Designing an antibody Fv against ribosomal protein uL18

How does a binder grip a surface where lysines and arginines lie among nonpolar side chains and exposed backbone? Covering the nonpolar parts is favorable, but charges and polar groups stripped of water need new partners. The target posing this problem is large ribosomal subunit protein uL18 from Protochlamydia amoebophila.

Target sequence: MINQANKTAKLRVKRAVRVRKHLRGTGLKPRLCVVKSNSHIQAQLIDDETGTTLGGTATFAKEYRNTEFCKKNKASARKLGEQIAEIAKSKNIKEVVFDRGPFKYHGILAELANAARAGGLQF

Starting Fv: VH: QVQLVQSGAEVKKPGASVKVSCKGSGYTSDQYDNHWVRQAPGQRLEWIGEISLVYLRKKYNQKFKGRVTLTVDISASTAYMELSSLRSEDTAVYYCARNEGPTTDQMEIWGQGTLVTVSS VL: DVVMTQSPLSLPVTPGEPASISCRSSQSLLDDEDYNLLNWYLQKPGQSPQLLIYGASKRASGVPDRFSGSGSGTDFTLKISRVEAEDVGVYYCMQDLHVPYTFGQGTKVEIK

Predicted structure:
Amino acid sequence: MINQANKTAKLRVKRAVRVRKHLRGTGLKPRLCVVKSNSHIQAQLIDDETGTTLGGTATFAKEYRNTEFCKKNKASARKLGEQIAEIAKSKNIKEVVFDRGPFKYHGILAELANAARAGGLQF
Amino acid sequence: QVQLVQSGAEVKKPGASVKVSCKGSGYTSDQYDNHWVRQAPGQRLEWIGEISLVYLRKKYNQKFKGRVTLTVDISASTAYMELSSLRSEDTAVYYCARNEGPTTDQMEIWGQGTLVTVSS
Amino acid sequence: DVVMTQSPLSLPVTPGEPASISCRSSQSLLDDEDYNLLNWYLQKPGQSPQLLIYGASKRASGVPDRFSGSGSGTDFTLKISRVEAEDVGVYYCMQDLHVPYTFGQGTKVEIK
Repeated sequence: MINQANKTAKLRVKRAVRVRKHLRGTGLKPRLCVVKSNSHIQAQLIDDETGTTLGGTATFAKEYRNTEFCKKNKASARKLGEQIAEIAKSKNIKEVVFDRGPFKYHGILAELANAARAGGLQF
Repeated sequence: QVQLVQSGAEVKKPGASVKVSCKGSGYTSDQYDNHWVRQAPGQRLEWIGEISLVYLRKKYNQKFKGRVTLTVDISASTAYMELSSLRSEDTAVYYCARNEGPTTDQMEIWGQGTLVTVSS
Repeated sequence: DVVMTQSPLSLPVTPGEPASISCRSSQSLLDDEDYNLLNWYLQKPGQSPQLLIYGASKRASGVPDRFSGSGSGTDFTLKISRVEAEDVGVYYCMQDLHVPYTFGQGTKVEIK
């Protein structure tokens, strides 16, 4: 089970990083990319025109070490959504292109996205 | 109002192919999955497959593998389903469906259906 | 394929009465995040299906609050607290966890 889940997660990540023409972020309207692994969640604001990450947050970041937010769960997803919205605000980013990747929109992905919207991000 | 408008009814002979179109109108997200579902007379709904616009990923019901081709023309906002080697049991109403926006993942928007009749 | 079994298959109701439809799946519909990928659709006479409930219990946009869903794993229920004339049609449960996605047989709700 764990072995199969790890392989599936890797394939999903590979597919998610392959940016299509119409799903691209810019510096003004970056791509909000959410990646789930077996143990962790990561969110990034990506400018595809320059190939740079404008900001990001993850459950494996030092600030969440030894907290309830260091794991792949709803509370962590909510916290990351709040934080990515704050990061966007600090960079005067109001709108994003949401990149669901290969994942269905529910659970942890939905919790993160809903929290980001509640924090003021438009998508 | 977002709508999916499908091509008209078709009558085919066994062994032929049919291509059903599904055109989107109104303001829609360019990040969507297009599903195809059919319903034979008096039968339950049957999922045929989906095509992800973003990743050009196709999933299909193995029952139809080898006979069904799903495509999308992004510039025309039109999805297509082609079913080949038609048999009489393929007589059904064929629906297209899609999600409403980038943070939904359900078949929220449905076309009106296309009756395909396969008879000698 | 995951087999979806509905009960009853025919449900005559009097307007104003409650209605309850059962759906059982041959496999668990809980994913690795403990979410149930079970949906309910209504197909009114002569119309395309319309989404009522997703994730076992969440109402789709515009769906009246007389519709509610419950259940988990393999057993699910759709309830209509007070049936109205516009609620007639065939109700389908549908799972979208395991490919191919599959529907139940349908439950025909009609006014008696």

All structures and effects on binding here are computed, so they are plausible guesses rather than measurements. Numbering is sequential along each chain. Binder residues are marked VH or VL, and unmarked residues belong to the target. Each mutant is made from and compared with the running best, initially the starting Fv.

Mutant 1. The starting Fv has no reliable pose from which to read contacts. What does VL D31E/Y35L, in CDR-L1, do?

Result: Predicted binding is weaker, and the replacements are dropped. The pose remains uncertain and offers no explanation.

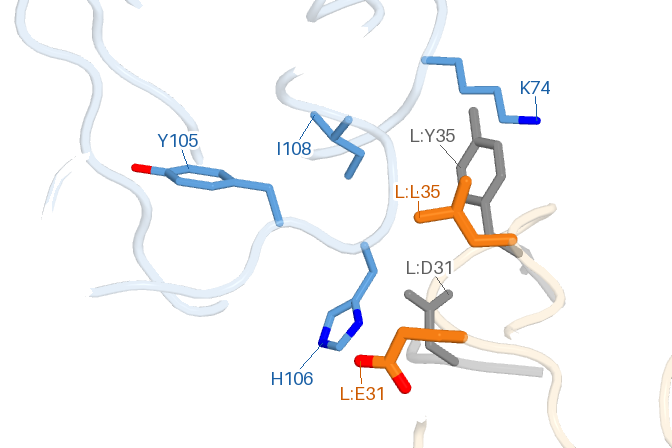
VL D31E/Y35L near K74, Y105, H106 and I108, with old side chains gray, new ones orange and target residues blue. Only one of the repeated predictions is pictured each time, with dashes for its possible hydrogen bonds; the discussion ignores those that don't recur across predictions.

Mutant 2. From the same start, what follows from VH V54P/Y55F, which stiffens CDR-H2 and removes a hydroxyl?

Result: The predicted effect is positive, and this becomes the running best. A pose emerges with both residues against L23, and VH F55 also meets strand residues R31, V97 and D99. A plain aromatic ring probably suits this patch, though neither replacement is tested alone.

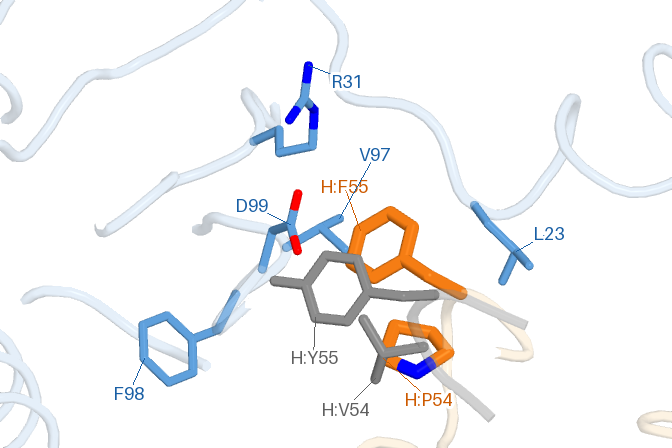
VH V54P/Y55F near L23, R31, V97, F98 and D99.

Mutant 3. VH R57 in CDR-H2 forms a salt bridge with D99 and touches G101. VL E33 in CDR-L1 pairs with K36, lies against G107 and I108, and hydrogen-bonds to the I108 backbone. How does VH R57S with VL E33L fare?

Result: Predicted binding is far weaker, with no dependable pose. Removing both salt bridges is a likely cause.

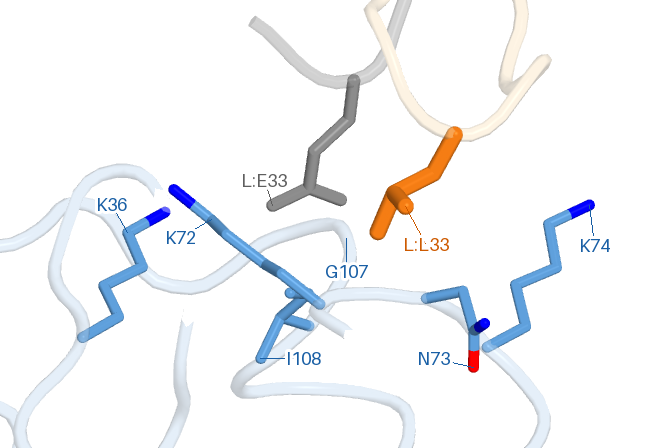
VL E33L near K36, K72, K74, G107 and I108.

Mutant 4. VH Q31 in CDR-H1 rests on F98, and VH T104 in CDR-H3 grazes Y105. What does trimming them with VH Q31N/T104S do?

Result: The pair is predicted to be tolerated, without a gain, and is not kept. VH N31 hydrogen-bonds to the F98 backbone, and VH S104 and VH P102 make backbone hydrogen bonds with R100. Repulsion as VH K59 approaches K104 may offset these.

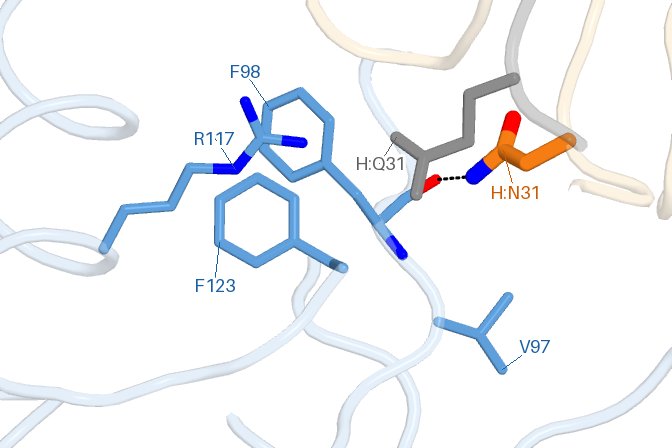
VH Q31N near V97, F98, R117 and F123.

Mutant 5. VH T103 in CDR-H3 touches Y105, while VL E33 engages K36, G107 and I108. What about VH T103M with VL E33Q?

Result: The predicted effect is strongly negative, and the pose becomes uncertain. Glutamine keeps glutamate's shape without its charge, so this and mutant 3 suggest that K36 needs an acidic partner. The bulkier methionine could also contribute.

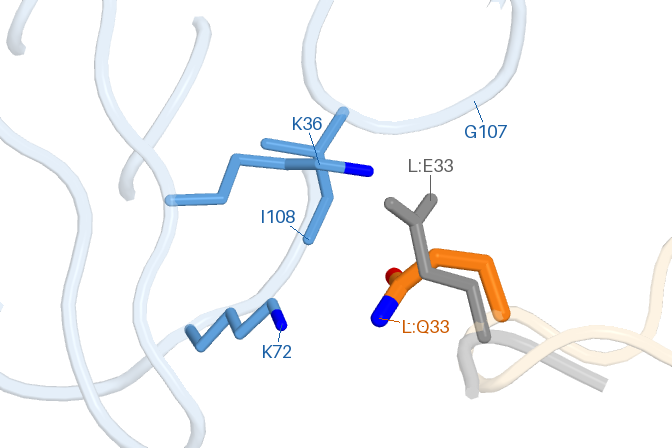
VL E33Q near K36, K72, G107 and I108.

Mutant 6. VH D33 in CDR-H1 pairs with R100. VL Y35 hydrogen-bonds to K74 and covers H106 and G107. How does VH D33P with VL Y35F compare?

Result: Predicted binding is about the same, and the running best stands. The proline only brushes R100, and the phenylalanine retains just H106. A new salt bridge from VH D105 to R100 may compensate.

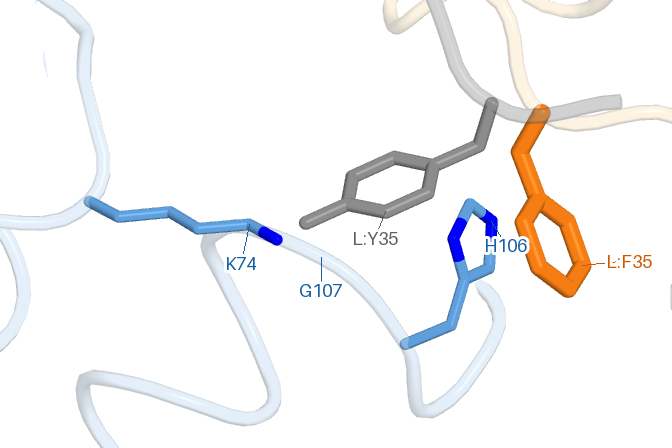
VL Y35F near K74, H106 and G107.

Mutant 7. VH Q31 rests on F98, whereas VH L53 in CDR-H2 has no lasting contact. What comes of VH Q31N/L53V?

Result: The pair is predicted to be advantageous and is carried forward. VH N31 again bonds to the F98 backbone, and VH V53 stays off the target. VH P54 gains R24 and V97, although VH R57 nears the like-charged R31. Since mutant 4 contains VH Q31N without a gain, the valine may help by reseating its loop.

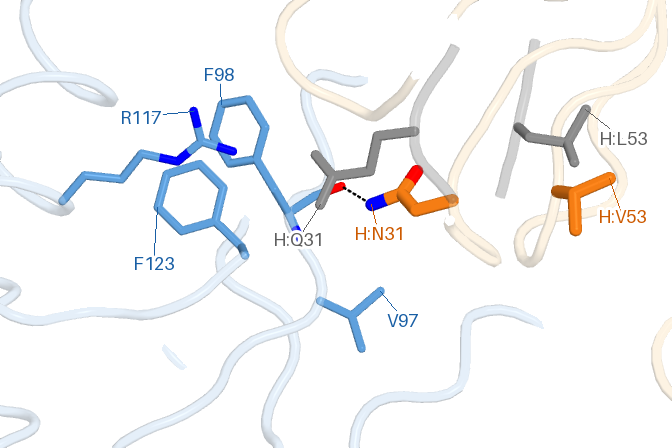
VH Q31N/L53V with V97, F98, R117 and F123.

Mutant 8. VH F55 now lies across R31, V97, F98 and D99. VH T103 touches Y105, R117 and F123, hydrogen-bonding to R117. What does VH F55R/T103R do?

Result: Predicted binding is weaker. The pose shifts, with VH R55 pairing with D99 and moving to V19, G101 and P102, while VH R103 scarcely reaches Y105 and R117. Positive charges are probably unwelcome beside R31 and R117.

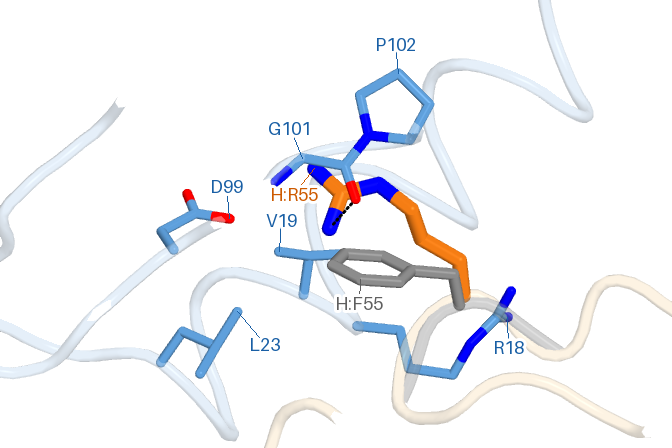
VH F55R near R18, V19, L23, D99, G101 and P102.

Mutant 9. VH P54 contacts R24 and V97, VH F55 covers the strands, and VH T104 has a backbone hydrogen bond with R100. How does VH P54I/F55Y/T104S fare?

Result: The predicted effect is negative. VH S104 keeps the bond, but VH I54 moves to R18, V19, H22 and L23. VH Y55 hydrogen-bonds to D99 and the G101 backbone, and VH R57 loses its salt bridge. The hydroxyl may compete for D99, favoring a poorer pose.

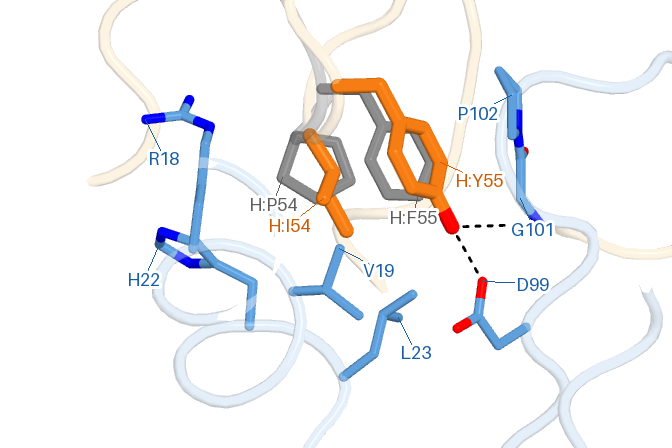
VH P54I/F55Y near R18, V19, H22, L23, D99 and G101.

Mutant 10. VH P102 in CDR-H3 sits against F98 and F123 and makes a backbone hydrogen bond with R100. Its neighbor VH T103 bonds to R117. What follows from VH P102T/T103F?

Result: The pair is predicted to be very damaging. VH T102 only skims Y105 and R117, and VH F103 meets Y105 and N114 without bonding to R117. The compact original pair probably fits in a way that extra bulk cannot replace.

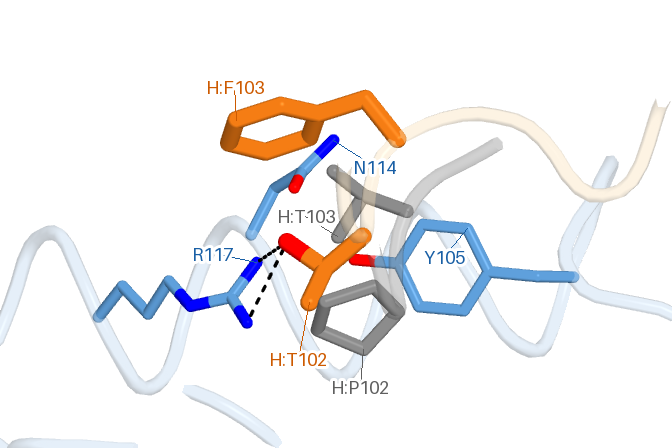
VH P102T/T103F near Y105, N114 and R117.

Mutant 11. VH N34 in CDR-H1 and VH L56 in CDR-H2 make no consistent contact, while VL D32 in CDR-L1 pairs with K72. What about VH N34L/L56G with VL D32E?

Result: Predicted binding is stronger, and all three replacements enter the running best. VL E32 bridges to both K36 and K72, plausibly through its longer reach. The VH replacements remain off the target but could help indirectly, so the credit cannot be assigned.

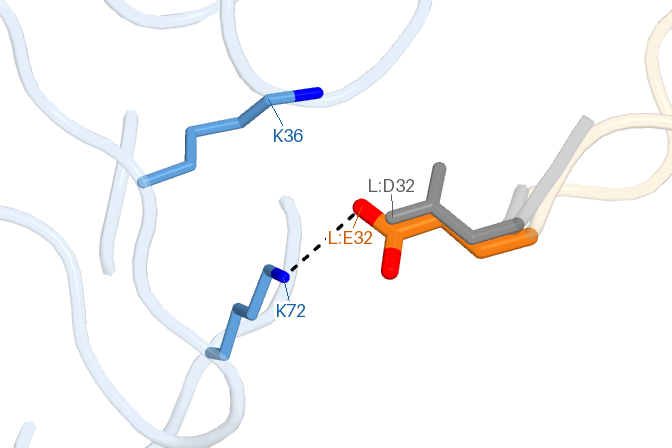
VL D32E near K36 and K72.

Mutant 12. VH D33 pairs with R100, and VH F55 covers R31, V97, F98 and D99. How does VH D33N/F55Y compare?

Result: Predicted binding is much weaker. VH N33 hardly reaches R100, VH Y55 hydrogen-bonds to D99 in a shifted pose, and VH R57 again loses D99. Because mutant 6 tolerates losing the same acid, suspicion falls mainly on the tyrosine.

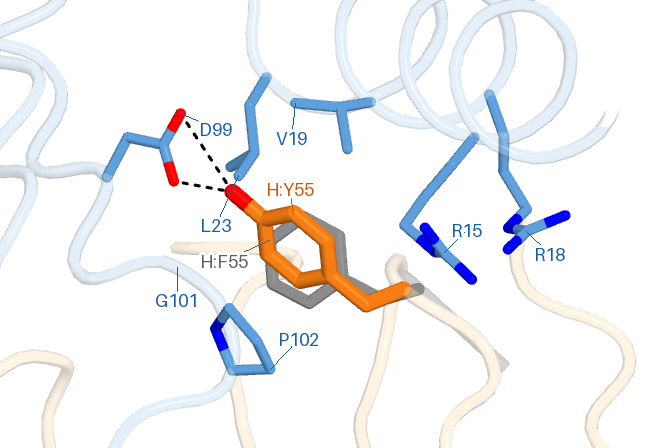
VH F55Y near R18, V19, D99, G101 and P102.

Mutant 13. VH N31 bonds to the F98 backbone, VH T104 has its backbone bond with R100, and VL Y35 lies over H106 and G107. What does VH N31M/T104D with VL Y35S do?

Result: The predicted effect is strongly negative, leaving no trustworthy pose. Methionine lacks asparagine's hydrogen-bonding amide and serine lacks tyrosine's ring, but any of the three replacements could be responsible.

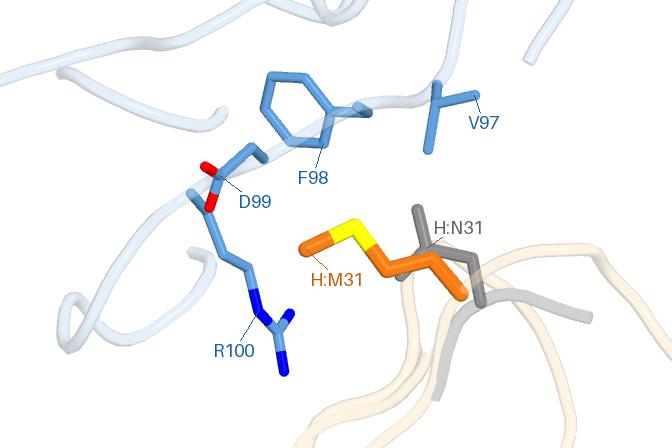
VH N31M near V97, F98, D99 and R100.

Mutant 14. VH N31 holds the F98 backbone, VH R57 pairs with D99 close to R31, and VL L37 in CDR-L1 touches K104. What comes of VH N31D/R57S with VL L37T?

Result: The set is predicted to be severely damaging, and the Fv cannot be placed reliably. As in mutant 3, losing the D99 salt bridge is a plausible but unisolated cause.

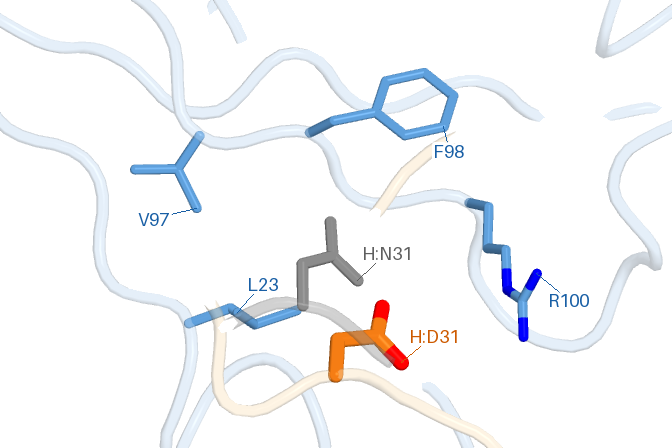
VH N31D near L23, V97, F98 and R100.

Mutant 15. VH D105 in CDR-H3 pairs with R100, contacts K104 and Y105, and hydrogen-bonds to the Y105 backbone, while VH R57 holds D99. How does VH R57F/D105E fare?

Result: Predicted binding is far weaker. In an altered pose, VH F57 leans on the target's P102 and VH E105 merely grazes Y105. Phenylalanine cannot replace the salt bridge, and glutamate may be too long for the aspartate's niche.

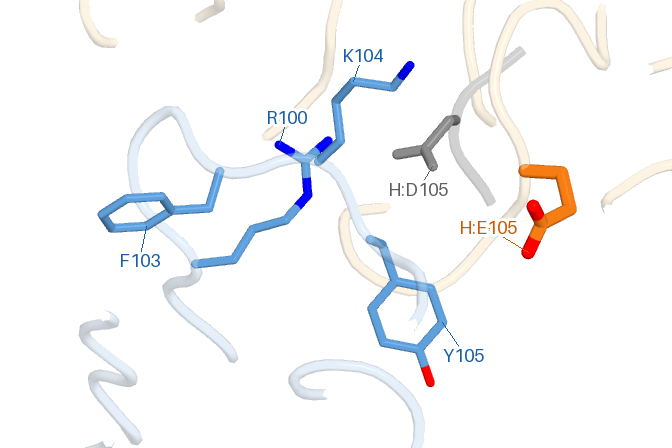
VH D105E near R100, F103, K104 and Y105.

Mutant 16. VH P54 meets R24 and V97, VH D105 engages R100, K104 and Y105, and VL L37 touches K104. What does enlarging them through VH P54L/D105Y and VL L37W do?

Result: The predicted effect is large and negative, with no convincing pose. Crowding around K104 and the loss of an acid beside R100 are possible reasons.

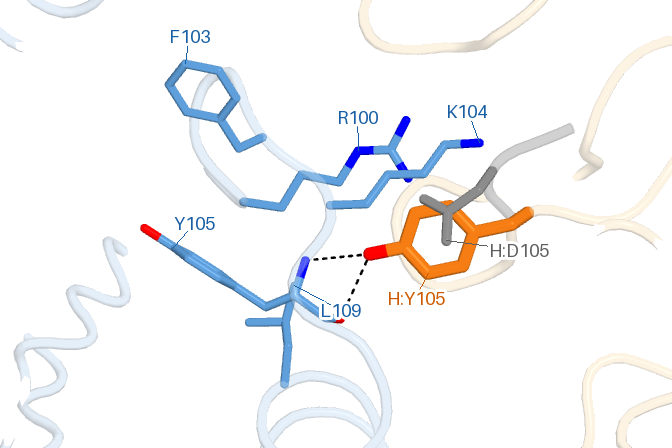
VH D105Y near R100, F103, K104, Y105 and L109.

The overall best is mutant 11, carrying VH Q31N/N34L/L53V/V54P/Y55F/L56G and VL D32E. Its predicted binding is far stronger than that of the start, and its modelled interface is moderately confident.

Final Fv: VH: QVQLVQSGAEVKKPGASVKVSCKGSGYTSDNYDLHWVRQAPGQRLEWIGEISVPFGRKKYNQKFKGRVTLTVDISASTAYMELSSLRSEDTAVYYCARNEGPTTDQMEIWGQGTLVTVSS VL: DVVMTQSPLSLPVTPGEPASISCRSSQSLLDEEDYNLLNWYLQKPGQSPQLLIYGASKRASGVPDRFSGSGSGTDFTLKISRVEAEDVGVYYCMQDLHVPYTFGQGTKVEIK

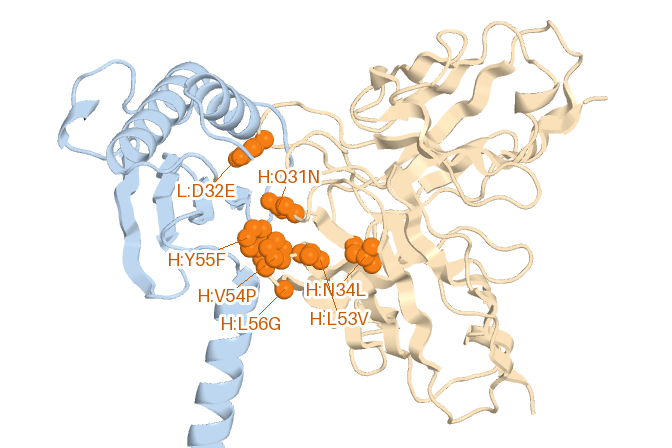
The final complex, with the target pale blue, the binder pale orange and side chains that differ from the start as orange spheres.

What does this target want? Since replacements come in groups, the preferences at single positions are inferences. In CDR-H2, the predictions favor proline at VH 54 against R24 and V97, phenylalanine at VH 55 across the strands, and arginine at VH 57 for D99. In CDR-H1, they favor a short amide at VH 31 for the F98 backbone. In CDR-H3, they favor compact residues: VH P102 on F98, VH T103 bonding to R117, and VH D105 paired with R100. In CDR-L1, they favor glutamates at VL 32 and 33 facing the K36 and K72 patch, and an aromatic ring at VL 35 over H106.

The predictions argue against a hydroxyl or positive charge at VH 55, against removing the charge at VH 57 or VL 33, and against larger side chains at VH 103 or VH 105.